Shaping a minibinder against a MarR family regulator

A histidine stands on a helix of the target, between a lysine and a tryptophan, offering a ring that can both pack against carbon and form hydrogen bonds. The target is a MarR family transcriptional regulator from an unclassified Exiguobacterium, possibly just one domain of it, and the binder is an 84-residue miniprotein.

Target sequence: MACRHKIAAYHNQQIKRANDFLKHWDLSHTNLEVLRCLHTTSCTSQKEIAERIQVTEGTISHGIKRLFDRQLITRQRKWKTNYLLLTEKGTAILQEVVPAYERFIKNNSPL

Starting binder: PLRRYEEDVRRPDGLVARIMAAPKSADPRGATYSLLVVVAKPGEPYDYSKYEYSHVTVPAGEDAAAALRRAGLRAADRLVRRLQ

The two are predicted to dock like this:
């Protein structure tokens, strides 16, 4: 249907704009979703992260590796379980990005 | 390979502007950057929910850092006027 094509094209454009905006923090939209997920909930694997943000594990695997390499996320043993967590650096970046991104989305939303 | 640019610049009104530029595209005639600017009083944290976001093209052969600094200060002027 013509309406569905218009909606899909609009969403693709918004994702591209979000990725361009988030380059200021060297993040993609998917990277941001991973960081936000770990800020609000505990996860023990990238499969669990993928399930919570509703994407495939393949979609996030490269981004997860980059987040580890950038020291934005880490593993920590808490009692008998290993958790994926934000580092101090990851938390600090998120505190800058989230207010900016939410304003950006608001400015670029349909009226 | 184009580089990111970031600088905190003291404005004539006493505010500090953080000018952030990320490369977006380039061709033999120039490079385009996305430009993000925030302002704050000296020693205070920036409020990233209040920013100026734009794009700027630096012609080939120009000093990119100087051009981005000038564009960033003009963007900071727009931001400050909007916040008043």
């Amino acid at each position: 249907m013509a309406c569905r094509h218009k909606i899909a094209a609009y969403h693709n454009q918004q994702i591209k704009r979000a990725n361009d905006f988030l380059k200021h923090w060297d993040l993609s939209h998917t990277n941001l979703e991973v960081l936000r997920c770990l800020h609000t909930t505990s996860c023990t694997s990238q499969k669990e992260i993928a399930e919570r943000i509703q994407v495939t594990e393949g979609t996030i695997s490269h981004g997860i590796k980059r987040l580890f390499d950038r020291q934005l996320i880490t593993r920590q043993r808490k009692w008998k379980t290993n958790y994926l967590l934000l580092t101090e650096k990851g938390t600090a970046i998120l505190q800058e990005v989230v207010p900016a991104y939410e304003r950006f989305i608001k400015n670029n939303s349909p009226l | 390979p184009l580089r990111r640019y970031e600088e905190d610049v003291r404005r004539p009104d006493g505010l500090v502007a953080r000018i952030m530029a990320a490369p977006k595209s380039a061709d033999p005639r120039g490079a385009t950057y996305s430009l993000l600017v925030v302002v704050a009083k000296p020693g205070e944290p920036y409020d990233y929910s209040k920013y100026e976001y734009s794009h700027v093209t630096v012609p080939a052969g120009e000093d990119a850092a100087a051009a981005l600094r000038r564009a960033g200060l003009r963007a900071a002027d727009r931001l400050v006027r909007r916040l008043q």

All structures here are computed, and so is every verdict on whether a change strengthens, weakens or maintains binding; nothing is measured. Each round makes substitutions in the template, the best binder so far.

At the start, binder S34, on strand 4, hydrogen-bonds to that histidine, target H24. Nearby, binder L36 packs against target F21, H24 and W25, while Y53, on strand 5, meets target F21 and F104. In a binder loop, Y48 lies against target W25 and E96, S49 against P99, and Y51 against F21, A100, R103 and F104. Binder R4, on strand 1, forms a salt bridge with target D26 and hydrogen-bonds to the backbone of K23.

Round 1 makes K24I, and predicted binding is improved. On binder strand 3, the lysine only grazes target D20, whereas isoleucine packs against it. A compact, branched side chain may settle here more readily than a flexible one, even without a complementary charge. Binder P23 and S34 gain hydrogen bonds involving the backbone at target K23, D20 and H24, while R4 stops packing against target D26 and L36 against target F21. This becomes the template.

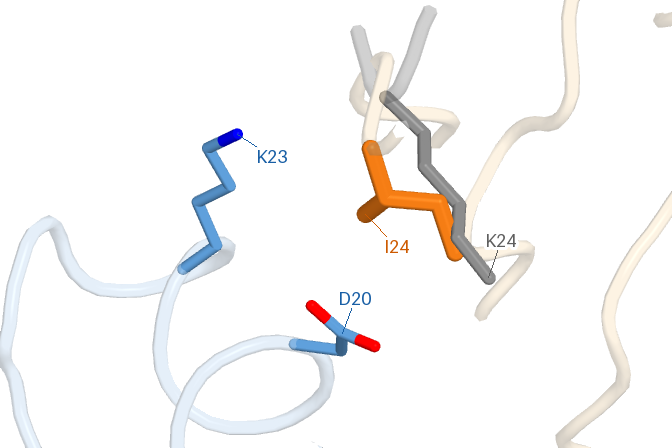
K24I beside target D20 and K23, with the old side chain in gray, the new one in orange and target residues in blue. The close-ups each come from a single predicted structure, whose polar contacts are dashed; the description keeps to bonds found in a majority of the models.

Round 2 tries R4F/L36F/Y53F, a far poorer predicted binder. No reliable complex emerges, so only the old contacts can guide us. Phenylalanine cannot reproduce the salt bridge from R4 to target D26, and at position 36 it may crowd target H24 and W25. Position 53 also loses its hydroxyl, and the three effects cannot be separated.

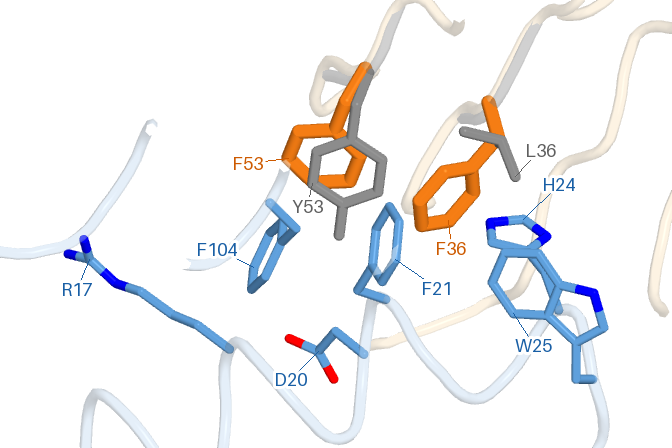
L36F and Y53F laid onto the template's pose, near target F21, H24, W25 and F104.

In round 3, R4P/L36F/Y53R scores far below the template. Again the binder cannot be placed with confidence. Proline may disturb strand 1, and arginine puts a charge where tyrosine lay against target F21 and F104. L36F is shared with round 2, which makes it a suspect without proving it responsible.

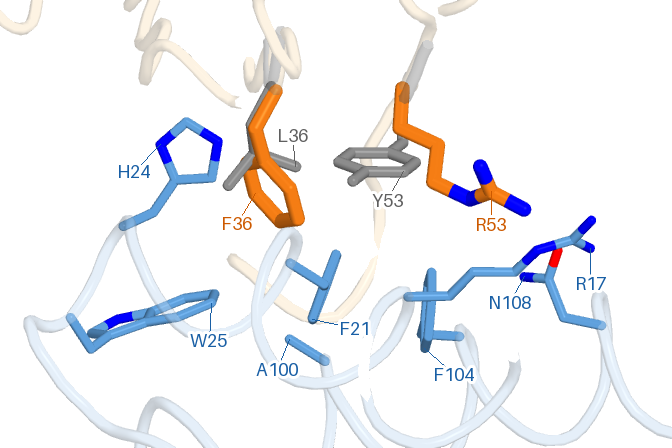
Y53R and L36F overlaid on the template's pose, with target F21, H24, W25 and F104.

Round 4 introduces A22P/P23R/Y51F, which is predicted to be beneficial. Proline at the binder's position 22, on strand 2, packs against target K23 and H24, where alanine reached only K23. The neighboring arginine preserves a backbone hydrogen bond to target K23. Binder F51 keeps the tyrosine's packing but gives up its hydrogen bond to the backbone of target F104, suggesting that the ring is the useful part.

Elsewhere, binder R4, M20 and L36 gain hydrogen bonds with target H24, each involving backbone atoms, while the R4 salt bridge and one S34 hydrogen bond to that histidine disappear. A closer fit around it may explain the gain, though no single substitution can be credited. All three enter the template.

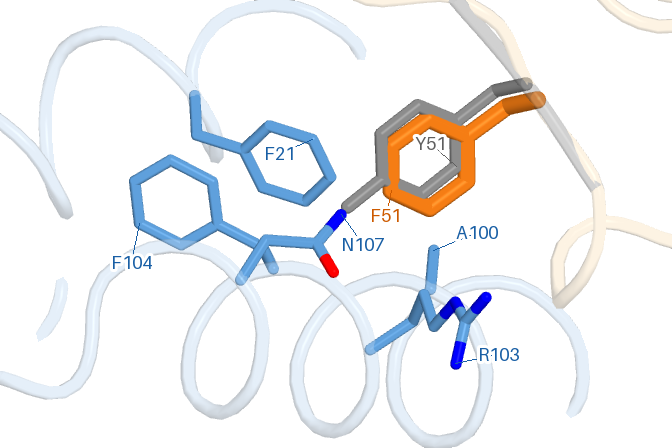
Y51F among target F21, A100, R103, F104 and N107.

With H55F in round 5, predicted binding is sharply reduced. The histidine, on binder strand 5, only brushes target D20, yet the variant has no dependable docked structure. So slight a contact does not explain so large a loss.

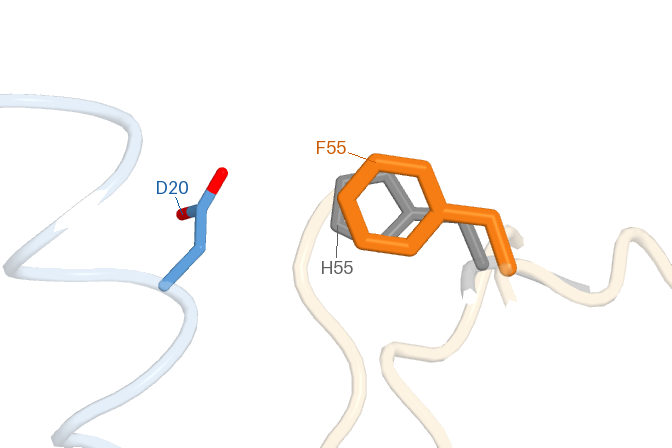
H55F placed on the template's pose, beside target D20.

Round 6, L36S/F51L/Y53N, is predicted to be strongly deleterious. All three original side chains pack against target F21, and between them they also cover H24, W25 and F104. Their replacements are smaller, and two are polar. The modelling finds no convincing arrangement, plausibly because too little nonpolar surface remains to cover these rings.

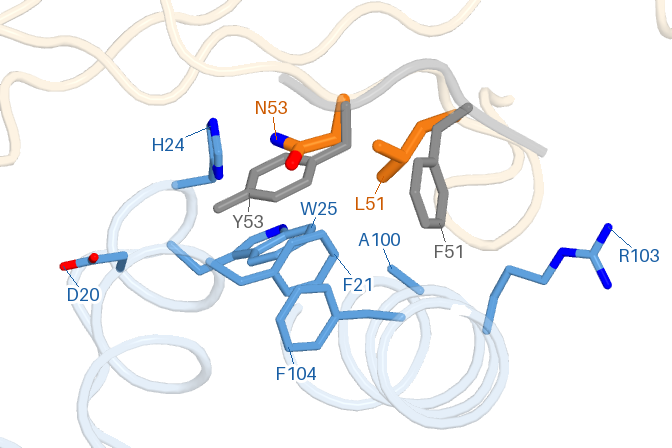
F51L and Y53N superimposed on the template's pose, near target F21, H24, A100 and F104.

Round 7 makes S54N, and predicted binding is essentially unchanged. Neither side chain keeps a steady contact with the target. Neighbors along a strand point in opposite directions, so position 54 probably faces away from the surface that binder Y53 touches. The template keeps its serine.

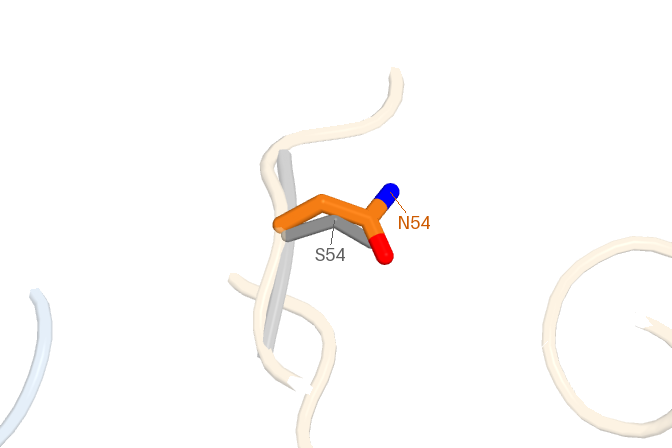
S54N, with no target residue close enough to be drawn.

Round 8 tests L36S/F51Q/Y53W and gives a much poorer predicted binder. Its placement on the target is uncertain. Serine and glutamine bring polar groups to the patch around target F21, as in round 6. A larger ring at position 53 does not compensate, and may itself fit badly.

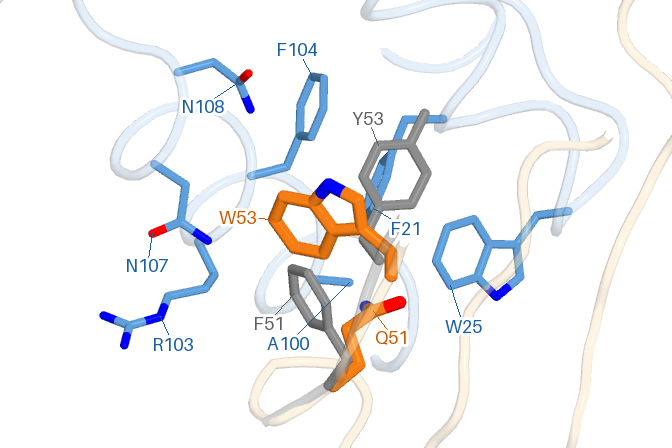
F51Q and Y53W laid onto the template's pose, with target F21, W25, R103 and F104.

In round 9, Y53F scores below the template. Phenylalanine packs against target F21, H24 and F104, just as tyrosine does, so the contacts do not account for the drop. The hydroxyl is the only chemical difference and appears useful, although it has no identified hydrogen bond to the target. Compare binder position 51, where the same exchange was accommodated. The tyrosine stays.

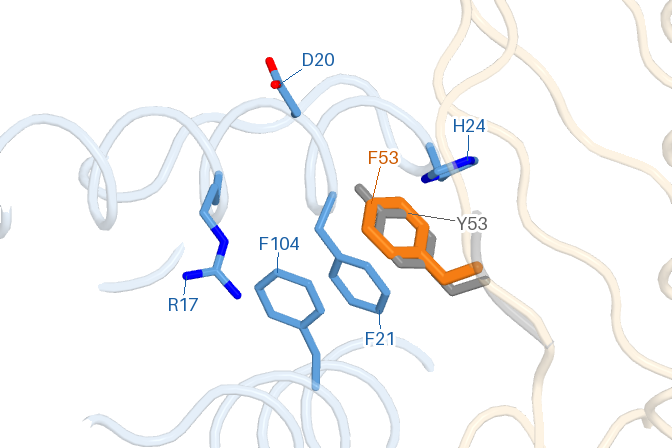
Y53F near target R17, D20, F21, H24 and F104.

Round 10 combines R4E/S34A/Y53W, and predicted binding is greatly reduced. No trustworthy complex is obtained. Glutamate cannot donate the hydrogen bonds that R4 gives to the backbone of target K23 and H24, and its charge may be repelled by target D26. Alanine removes the hydroxyl of S34, a residue that hydrogen-bonds to the backbone of target D20. Either loss, or the bulkier ring at 53, could contribute.

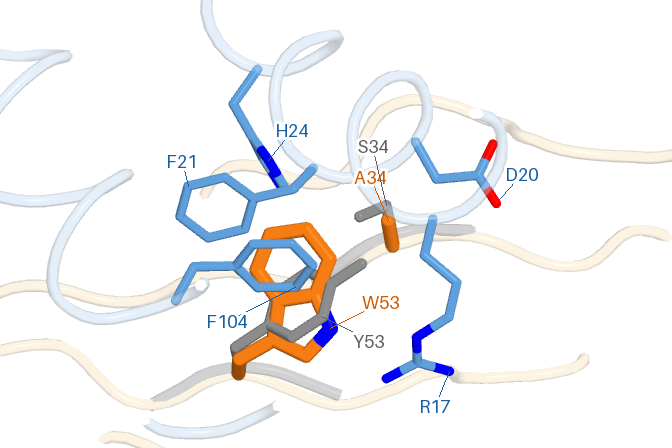
Y53W and S34A overlaid on the template's pose, near target D20, F21, H24 and F104.

The round 11 set, M20Y/P22E/Y53H, is predicted to be highly deleterious. The binder's position is again unresolved. Binder M20 bonds to target H24 through its backbone, which tyrosine could do in principle. Glutamate, however, replaces the proline ring that lies against target K23 and H24, and histidine offers target F21 and F104 a smaller, more polar partner.

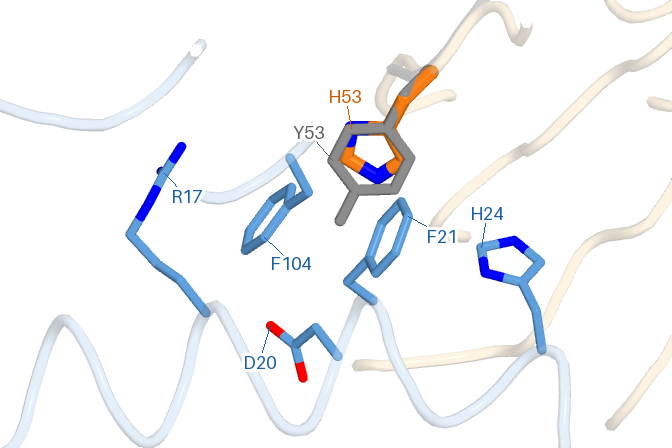
Y53H placed on the template's pose, among target R17, D20, F21, H24 and F104.

Round 12 makes D8F/S54N/H55F, a better predicted binder. None of the new side chains, on strands 1 and 5, holds a steady contact with the target. The differences appear elsewhere: binder R18 forms a salt bridge with target E96, S34 regains its hydrogen bond to target H24, and M20 loses its backbone bond to that residue.

Recall that H55F alone was predicted to be very damaging and S54N alone to be neutral. The combination may alter the binder's own packing and so shift its interface, but D8F is never tested alone and cannot take the credit. The three are carried forward together.

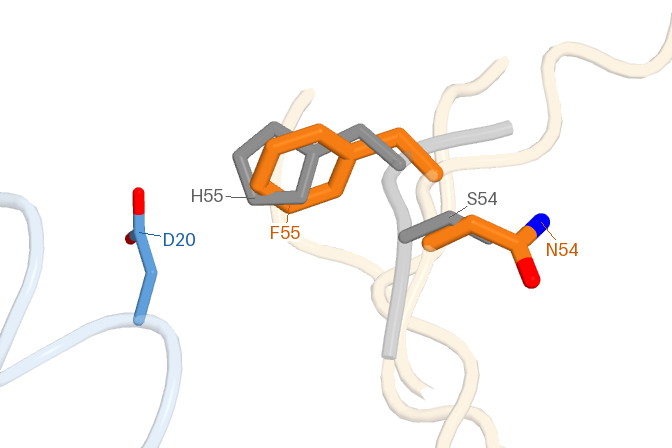
H55F and S54N, shown with target D20.

In round 13, P22S/Y48G/S49P scores far below the template. There is no reliable model of the complex. Glycine removes the ring that covers target W25 and E96, and serine replaces the proline against target K23 and H24. Placing glycine and proline side by side may also reshape the loop that carries binder F51.

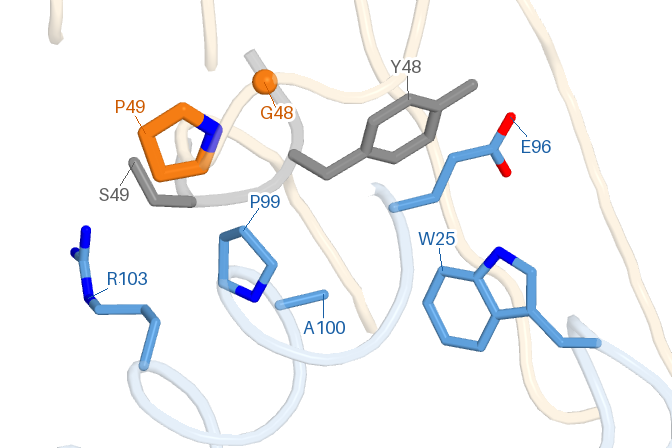
S49P and Y48G superimposed on the template's pose, near target W25, E96, P99, A100 and R103.

Round 14, I24L/Y48W/S49A, is predicted to be neutral. Leucine packs against target D20 as isoleucine does. Tryptophan retains target W25 and E96 and extends to P99, while alanine makes only glancing contact with target P99 and R103. Preserving each side chain's general character seems sufficient, though small gains and losses could cancel. The template is retained.

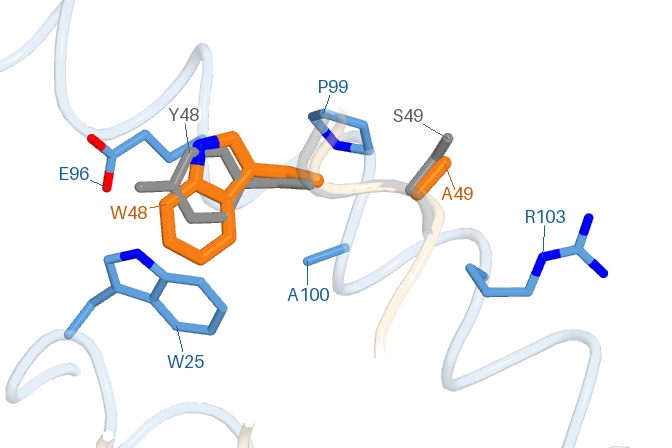
Y48W and S49A beside target W25, E96, P99, A100 and R103.

With Y5F/R23E/S25R in round 15, predicted binding is about the same. Binder positions 5 and 25 have no lasting target contact before or after. Binder R23 by now only skims target K23, and the glutamate bonds to that residue through the backbone. None of these substitutions is kept.

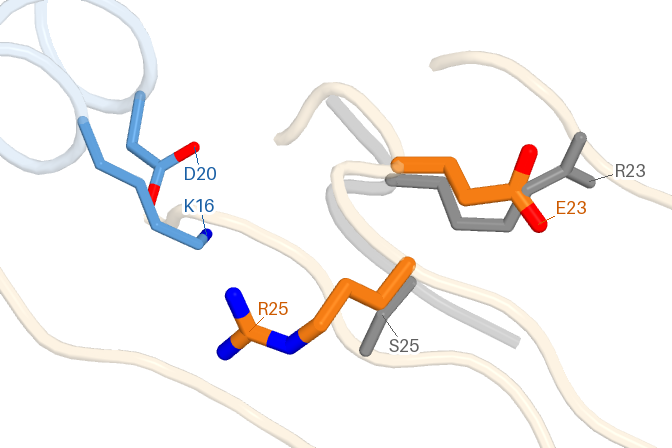
R23E and S25R, with target K16 and D20.

Round 16 isolates R23E, which scores level with the template. The backbone hydrogen bond to target K23 appears again, without a salt bridge. Proline, arginine and glutamate have each supported this bond, suggesting that the main chain of this loop matters more than its charge. Arginine remains.

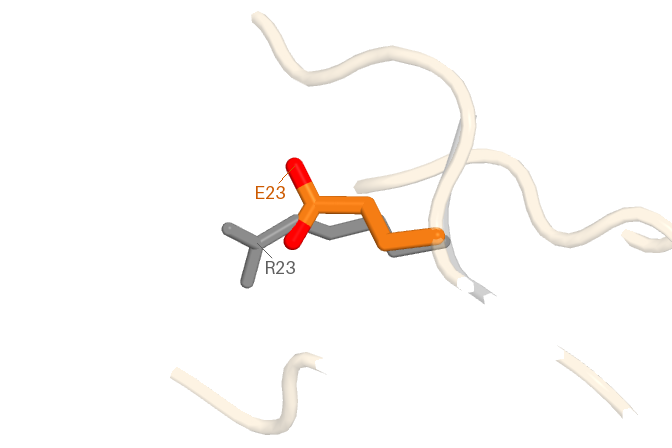
R23E, with no target residue near enough to be shown.

The best design is the round 12 template, carrying D8F/A22P/P23R/K24I/Y51F/S54N/H55F. It is a far better predicted binder than the starting design, and its interface is modelled with confidence.

Final binder: PLRRYEEFVRRPDGLVARIMAPRISADPRGATYSLLVVVAKPGEPYDYSKFEYNFVTVPAGEDAAAALRRAGLRAADRLVRRLQ

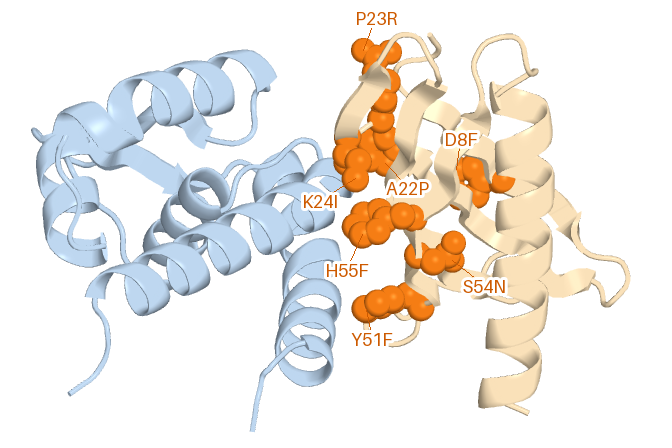
The whole final complex, with the target in pale blue, the binder in pale orange and side chains that differ from the start as orange spheres.

The predictions favor a binder that surrounds target H24 and covers the nonpolar patch of F21, W25, A100 and F104. That means leucine at binder position 36, an aromatic ring at 51 and tyrosine at 53, where even phenylalanine falls short. Around the histidine, the favored design uses M20 and P22 for packing, and R4, S34 and the backbone of L36 for hydrogen bonds. At the edges, it has isoleucine or leucine at 24 against target D20, tyrosine or tryptophan at 48 against target W25, a small residue at 49 near target P99, and R18 paired with target E96.

The predictions disfavor combinations that put small or polar side chains in the central patch, enlarge positions 36 or 53, replace R4 or P22, or strip the ring from 48, although these warnings rest on grouped substitutions. Binder positions 23 and 54 appear tolerant, while phenylalanine at 55 is favored only in company with D8F/S54N.